Substitutions in a nanobody against flagellar FliJ protein

The target is flagellar FliJ protein: MKSLPTLIKLAQRNIDMIAVEIAKSQAHIEELRMKKASGQAKMDVEQAMAEDELDLNMLGSMPAYIARQKWENERIEAKIAEIEQSISHVRERLILAYQEKSKLENLEAKYDFRAKQDLNTKEQAQLDEAALTRRA

The starting nanobody, numbered sequentially rather than by an antibody scheme: QVQLAETGGGLVQPGGARTLSCAASESVSSLLLMGWYRQAPGKPRELVAEIYRGGPLFYGDSLKGRFTISRDNAANTVNLQMNNLAPEDTALYYCNAHSLPLGDLDEYWGQGTQVTVSS

A model of the two together, with the target as the first chain:
């Protein structure tokens, strides 16, 4: 059976692993947001150029270009939503992991209190015995 | 019993920034987590951001990376930096905290601070 300090260390390691999982998922979302923002900025520039120059060929091809970019953005948003839903399940796991560590820490504090009381009881008994021996 | 006090609300123009602060009656580093929720009129309350004492962060889905939560141990606050504010961010913002005093999860709420974004 593993010691209580060892179990607390293992509980903390589980929390740390969940935290790394969250950080990786959030970094992935941010990467996807940047990809979407970059594509939107490019589309805005090209649309403004087409309108300003009155290029009929460019204006004629813009509906297909816009439709493709909209489709790509929808795929990105769907992926972000999928990751965000996965993160909500990880959030619950993190709370449970902290609760488990807290239970172990409370148990450790209980044993430490009992050990201090046992030491005090032994010290009082030794003092009582010394007093009896001296009077004898 | 953790008491929470929000500050920093008010009127802000679109595109502006604002920092909300939540002070706690216990050390912010000893609470399990603290965070921010918001409720716009006629909408359900939603998570904005939260931070766990070990460091993990969670952000709400509707923020699009514009908000940052941080812990300031010296000031004993949890802060929400809000950037590029828009009218849809108008809401009553609540500080929230959780603790584990006996292994059970206890939840606490502040009174809220109003943020209004108007053109």
């Amino acid at each position: 059976m593993k010691s209580l300090p060892t179990l607390i260390k293992l509980a903390q390691r589980n929390i740390d692993m969940i935290a790394v999982e969250i950080a990786k998922s959030q970094a992935h979302i941010e990467e996807l947001r940047m990809k979407k923002a970059s594509g939107q900025a490019k589309m805005d520039v090209e649309q403004a150029m087409a309108e300003d120059e009155l290029d009929l060929n460019m204006l004629g091809s813009m509906p297909a270009y816009i439709a493709r970019q909209k489709w790509e953005n929808e795929r990105i948003e769907a992926k972000i939503a999928e990751i965000e839903q996965s993160i909500s399940h990880v959030r619950e796991r993190l709370i449970l992991a902290y609760q488990e560590k807290s239970k172990l820490e409370n148990l450790e504090a209980k044993y430490d209190f009992r050990a201090k009381q046992d030491l005090n009881t032994k010290e009082q008994a030794q003092l009582d015995e010394a007093a009896l021996t001296r009077r004898a | 019993q953790v008491q929470l006090a929000e500050t920093g609300g008010g009127l802000v123009q679109p595109g502006g920034a604002r920092t909300l602060s939540c002070a706690a009656s216990e050390s912010v580093s000893s609470l399990l987590l603290m965070g921010w929720y918001r409720q716009a009129p006629g909408k359900p309350r939603e998570l904005v951001a939260e931070i766990y004492r070990g460091g993990p962060l969670f952000y709400g889905d509707s923020l699009k990376g514009r908000f940052t939560i941080s812990r300031d141990n010296a000031a004993n606050t949890v802060n929400l930096q809000m950037n590029n504010l828009a009218p849809e961010d108008t809401a009553l913002y609540y500080c929230n905290a959780h603790s584990l005093p006996l292994g059970d999860l206890d939840e606490y709420w502040g009174q809220g601070t109003q943020v209004t974004v108007s053109s």

Every structure and outcome here is a computed prediction, with no experimental measurement behind it.

Round 1. Would E50D+R53M+P56M compromise the binder's hold on the target? Prediction: yes, probably severely. In the starting binder's CDR2, Glu50 forms a salt bridge with target Arg91, Pro56 rests against target Ala19 and Leu94, and Arg53 grazes target Tyr98 and Glu105. The variant cannot be placed reliably. Aspartate keeps the charge but may be too short for the bridge, though any of the three substitutions could be responsible. The starting design remains the running best.

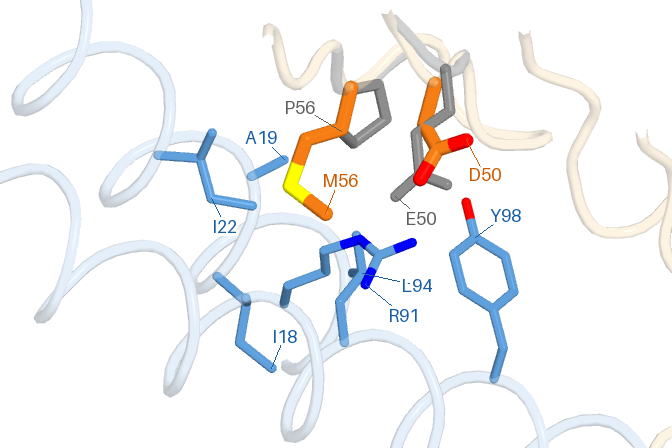
P56M and E50D are overlaid on the earlier pose near target Ala19, Arg91 and Leu94, with old side chains gray, new ones orange and target residues blue. Throughout, dashed lines are the polar contacts of just the one model drawn; only those that persist from model to model count as bonds in the text.

Round 2. Does E50P+F58M leave affinity intact? Prediction: no, expected affinity drops sharply, and the pair is discarded. Binder Phe58 normally lies against target Ile22, Ile87, Arg91 and Leu94. Methionine replaces that flat ring with a flexible chain, while proline removes the charge that pairs with Arg91 and may distort the strand. No dependable pose emerges, and either loss could explain why.

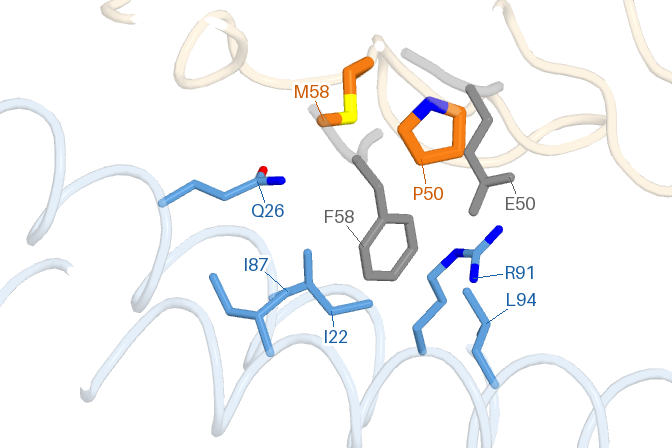
F58M and E50P are superimposed on the earlier pose beside target Ile22, Ile87, Arg91 and Leu94.

Round 3. Is P56V+L57I likely to improve, impair or maintain binding? Prediction: it likely improves binding. Binder Val56 keeps proline's contacts with target Ala19 and Leu94 and adds Ile22, so a small branched side chain seems to suit this hydrophobic patch. Binder Ile57 retains the backbone hydrogen bond to target Gln26, and binder Arg53 now settles against target Tyr98. Neither substitution is tested alone, and both enter the running best.

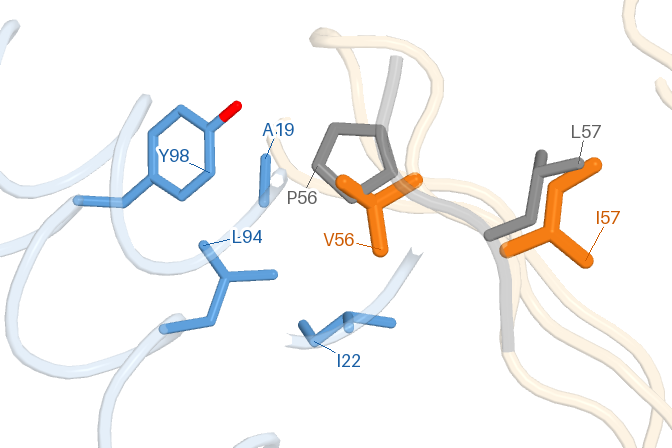
P56V and L57I appear with target Ala19, Ile22, Leu94 and Tyr98.

Round 4. Would the F58Y variant bind less well than the running best? Prediction: yes, far less well. Tyrosine adds only a hydroxyl to the binder ring that sits among target Ile22, Ile87, Arg91 and Leu94, yet the modelled complex loses any trustworthy arrangement. This largely nonpolar site may lack the room or the hydrogen-bond partner that a hydroxyl needs. Phe58 stays.

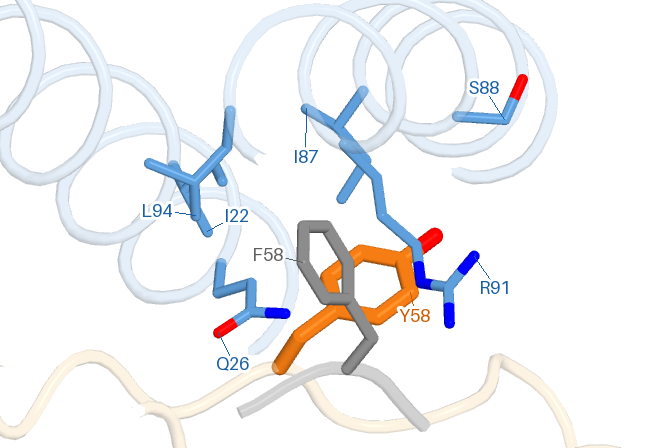
F58Y is shown among target Ile22, Gln26, Ile87, Ser88, Arg91 and Leu94.

Round 5. After Y52I, does the binder bind more or less avidly? Prediction: more avidly, it seems. Binder Tyr52 touches target Leu94, Ile95 and Tyr98, whereas Ile52 keeps only Leu94 and Tyr98. Binder Arg53 gains a backbone hydrogen bond to Tyr98, binder Phe58 leaves Leu94, and binder Asp61 stops pressing on the similarly charged target Glu84. The smaller side chain may let CDR2 seat itself more comfortably. Ile52 is carried forward.

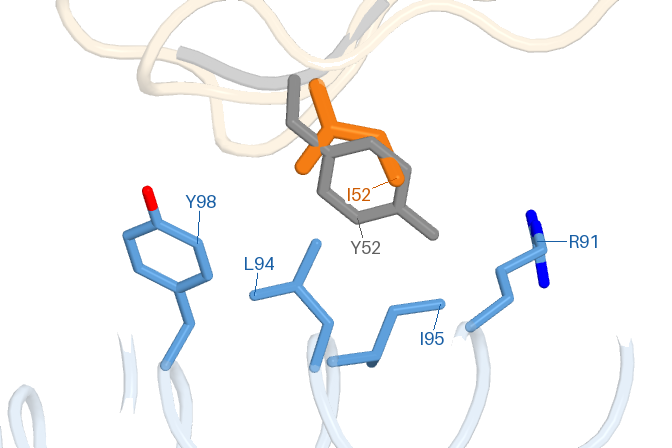
Y52I is drawn beside target Arg91, Leu94, Ile95 and Tyr98.

Round 6. Is this binder improved by L32E+L33N+F58Y? Prediction: it appears not; modelled binding worsens greatly, and all three are dropped. In the binder's CDR1, Leu32 leans on target Tyr98 and Leu33 brushes target Arg91 and Ile95. Both turn polar, and no reliable pose remains. F58Y was damaging alone in round 4, so the CDR1 substitutions need not be the cause.

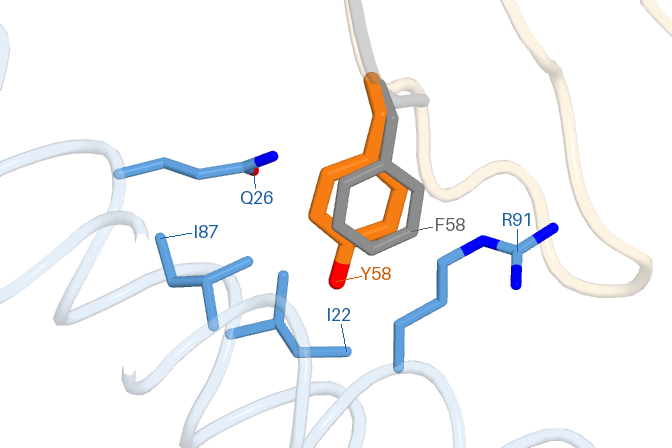
F58Y is overlaid on the earlier pose with target Ile22, Gln26, Ile87 and Arg91.

Round 7. Would P101R+L102G+L105I loosen the binder's hold? Prediction: unlikely; the hold would probably tighten. In the binder's CDR3, Arg101 lightly touches target Ser102, where proline had no steady partner. The backbone hydrogen bond from binder position 102 moves from target Asn106 to Ser102, and binder position 105 shifts from target Ile95 to Gln99. Losing a proline and gaining a glycine may free the loop to follow the helix. The three join the running best as a group.

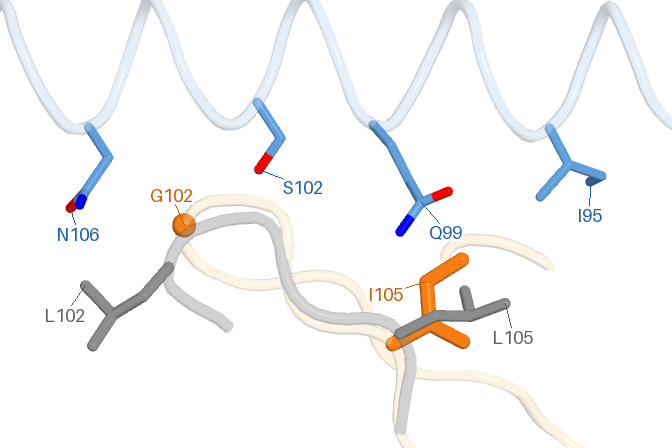
L102G and L105I appear alongside target Ile95, Gln99, Ser102 and Asn106.

Round 8. Does affinity survive L32P+G103K intact? Prediction: no, computed affinity falls steeply, so neither is kept. In the running best, Leu32 contacts target Tyr98, and the Gly103 backbone hydrogen-bonds to target Gln99 and Ser102. The variant has no convincing placement. Proline may bend CDR1, or lysine may crowd a close approach to the helix that glycine allows.

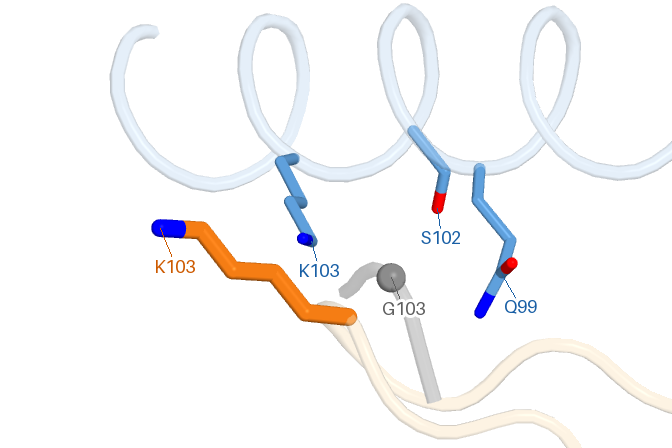
G103K is superimposed on the earlier pose near target Gln99, Ser102 and Lys103.

Round 9. Should we expect G103L to improve, impair or maintain binding? Prediction: it likely impairs binding. The binder adopts a different pose, trading the hydrogen bonds from Gly103 to target Gln99 and Ser102 for a backbone bond to target His28, with Leu103 lying against target Arg75, Ile76 and Lys79. This suggests that a bulky side chain fits poorly at the original site. Gly103 stays.

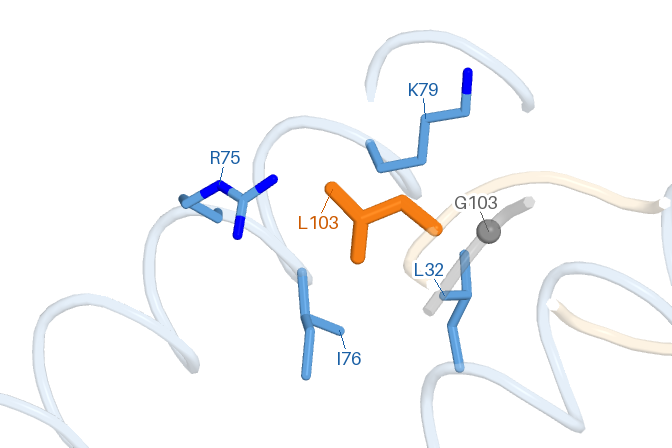
G103L is shown with target Leu32, Arg75, Ile76 and Lys79, the earlier binder overlaid on the variant's pose.

Round 10. Would the L32F+L33R+I105F variant bind less well than the running best? Prediction: yes, much less well. The pose changes again. Binder position 32 moves from target Tyr98 to Ala19 and Val20, position 105 from target Gln99 to Asp16 and Val20, and binder Arg33 forms a salt bridge with Asp16. Together the larger side chains may overfill the original interface, and the new contacts apparently do not compensate. None is retained.

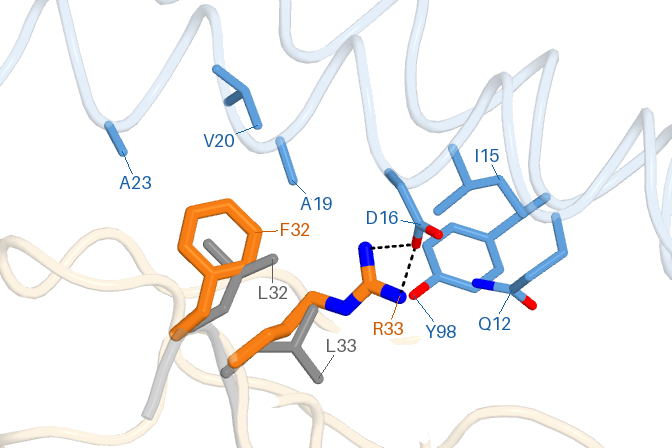
L32F and L33R are shown near target Asp16, Ala19, Val20 and Tyr98, the earlier binder overlaid on the variant's pose.

Round 11. With L33N alone, does the binder bind more or less avidly? Prediction: apparently neither; binding looks about the same. Binder Leu33 only skims target Arg91 and Ile95, and Asn33 skims just Arg91. So marginal a contact probably has little to lose by turning polar. The running best keeps Leu33.

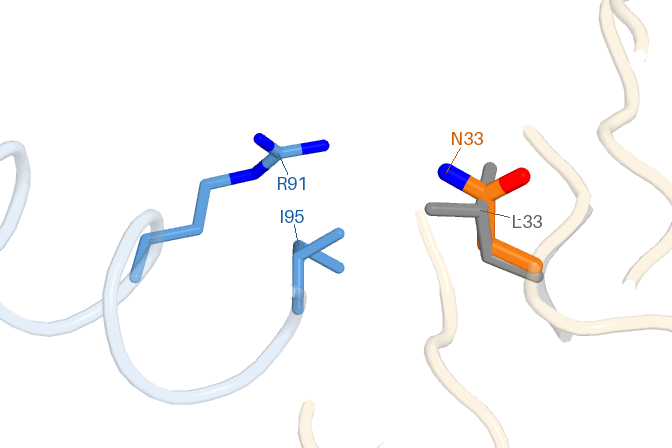
L33N is drawn with target Arg91 and Ile95.

Round 12. Is the binder improved by I52F+S99T? Prediction: it appears not; little changes, and the running best stands. Binder Phe52 adds target Ile95 to its contacts with Leu94 and Tyr98, while the backbone hydrogen bond to Tyr98 passes from binder Arg53 to Gly54. Binder position 99 has no lasting contact either way. Touching more of the target evidently need not improve a design.

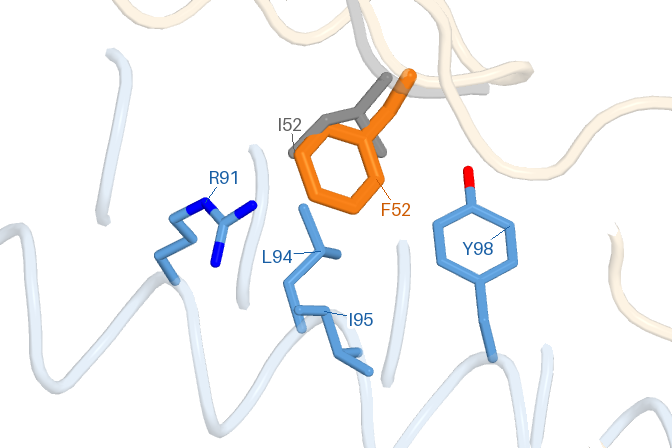
I52F appears beside target Arg91, Leu94, Ile95 and Tyr98.

Round 13. Would I57S compromise the hold on the target? Prediction: unlikely; the hold probably stays much the same. Binder position 57 hydrogen-bonds to target Gln26 through its backbone, which serine supplies just as isoleucine and leucine do. That probably explains why the side chain matters little here. Ile57 remains in the running best.

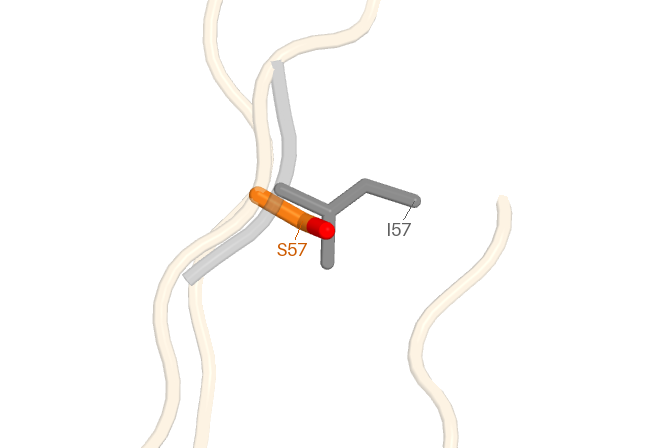
I57S is shown with no target residue near enough to draw.

Round 14. Does L32I+G103N leave affinity intact? Prediction: no, expected affinity drops, and the pair is set aside. Binder Ile32 keeps target Tyr98 and adds Ile95. Binder Asn103 keeps the backbone bond to target Gln99 and touches Lys103, but loses the bond to Ser102. Binder Gly102 switches its bond from target Ser102 to Asn106, and binder Leu100 leaves target Tyr98. A side chain at 103 may displace CDR3, consistent with round 9, although L32I could contribute.

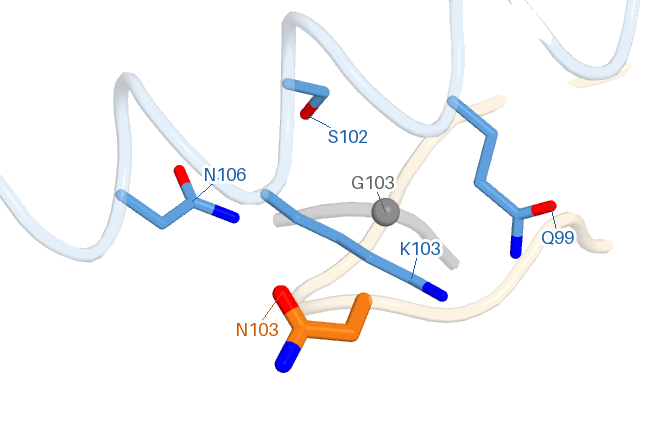
G103N is drawn with target Gln99, Ser102, Lys103 and Asn106.

Round 15. Is R53Y+L100I+G102Q likely to improve, impair or maintain binding? Prediction: it likely impairs binding greatly, so none is kept. Binder Tyr53 preserves arginine's packing and backbone bond with target Tyr98. Binder Ile100 keeps target Gln99 and Ser102 but loses Tyr98, and binder Gln102 gives up the hydrogen bond to Ser102 to rest on target Asn106. Binder Asp61 again presses on target Glu84. A less well seated CDR3 and charge repulsion may contribute, but these modest shifts do not fully explain so large a loss.

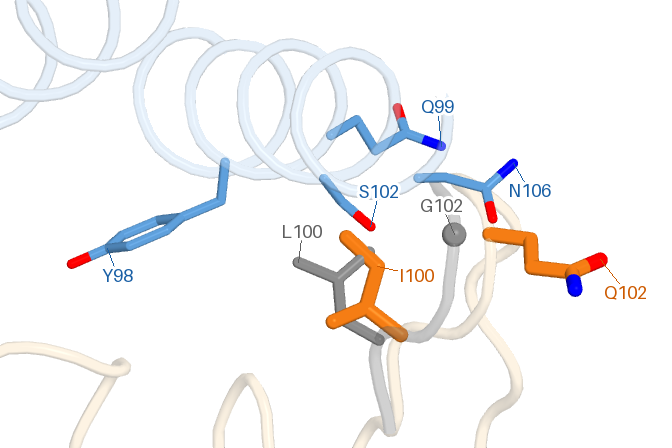
L100I and G102Q appear with target Tyr98, Gln99, Ser102 and Asn106.

Round 16. Would the V56F+F58H+G102D variant bind less well than the running best? Prediction: yes, less well. Despite its size, binder Phe56 loses target Ala19 and Ile22, keeping only Leu94. Binder His58 merely grazes target Gln26, Ile87 and Arg91, where phenylalanine sat against Ile22, Ile87 and Arg91. Binder Asp102 swaps the bond to target Ser102 for contact with Asn106, and binder Leu33 now rests on target Ile95. Poorer coverage of the hydrophobic patch is a plausible cause, though not an isolated one. The running best is unchanged.

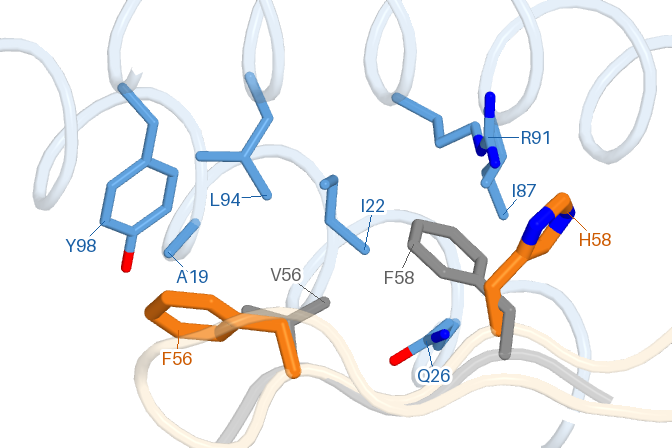
V56F and F58H are shown among target Ala19, Ile22, Gln26, Ile87, Arg91 and Leu94.

Round 17. After R53P+L100N, does the binder bind more or less avidly? Prediction: far less avidly, it seems, and neither is adopted. Binder Arg53 and Leu100 both lie against target Tyr98, with Leu100 also reaching target Gln99 and Ser102. The variant yields no credible pose. Proline may disturb the backbone that hydrogen-bonds to Tyr98, while asparagine offers that ring less nonpolar surface.

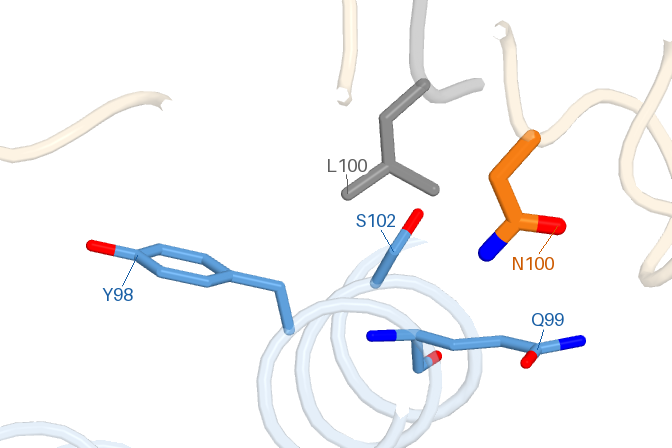
L100N is overlaid on the earlier pose beside target Tyr98, Gln99 and Ser102.

The overall best is the design from round 7, carrying Y52I+P56V+L57I+P101R+L102G+L105I. It is predicted to bind far better than the starting design, with moderate confidence in its modelled interface.

Its sequence is: QVQLAETGGGLVQPGGARTLSCAASESVSSLLLMGWYRQAPGKPRELVAEIIRGGVIFYGDSLKGRFTISRDNAANTVNLQMNNLAPEDTALYYCNAHSLRGGDIDEYWGQGTQVTVSS

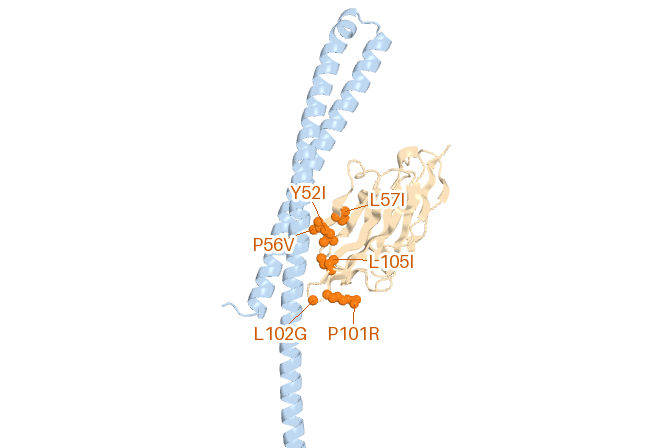
The whole final complex shows the target in pale blue and the binder in pale orange, with side chains that differ from the start as orange spheres.

What, then, does FliJ want from a binder? The predictions favor a CDR2 that covers the helical surface around target Ala19, Ile22, Ile87, Leu94 and Tyr98 with well-sized nonpolar side chains: valine at binder position 56, phenylalanine at 58 and isoleucine at 52, where phenylalanine also seems tolerated. The favored design pairs binder Glu50 with target Arg91 and surrounds target Tyr98 with binder Leu32, Ile52, Arg53 and Leu100. In CDR3, the predictions favor glycines at 102 and 103, whose backbones between them hydrogen-bond to target Gln99 and Ser102, with binder Ile105 resting on Gln99.

Binder positions 33 and 57 look more forgiving, each accepting a small polar residue. The predictions argue most directly against tyrosine at 58 and leucine at 103, each tested alone. With less certainty, because the substitutions came in groups, they also disfavor other side chains at 103, replacing Glu50 or Leu100, enlarging position 56 or 102, and putting proline at 32 or 53.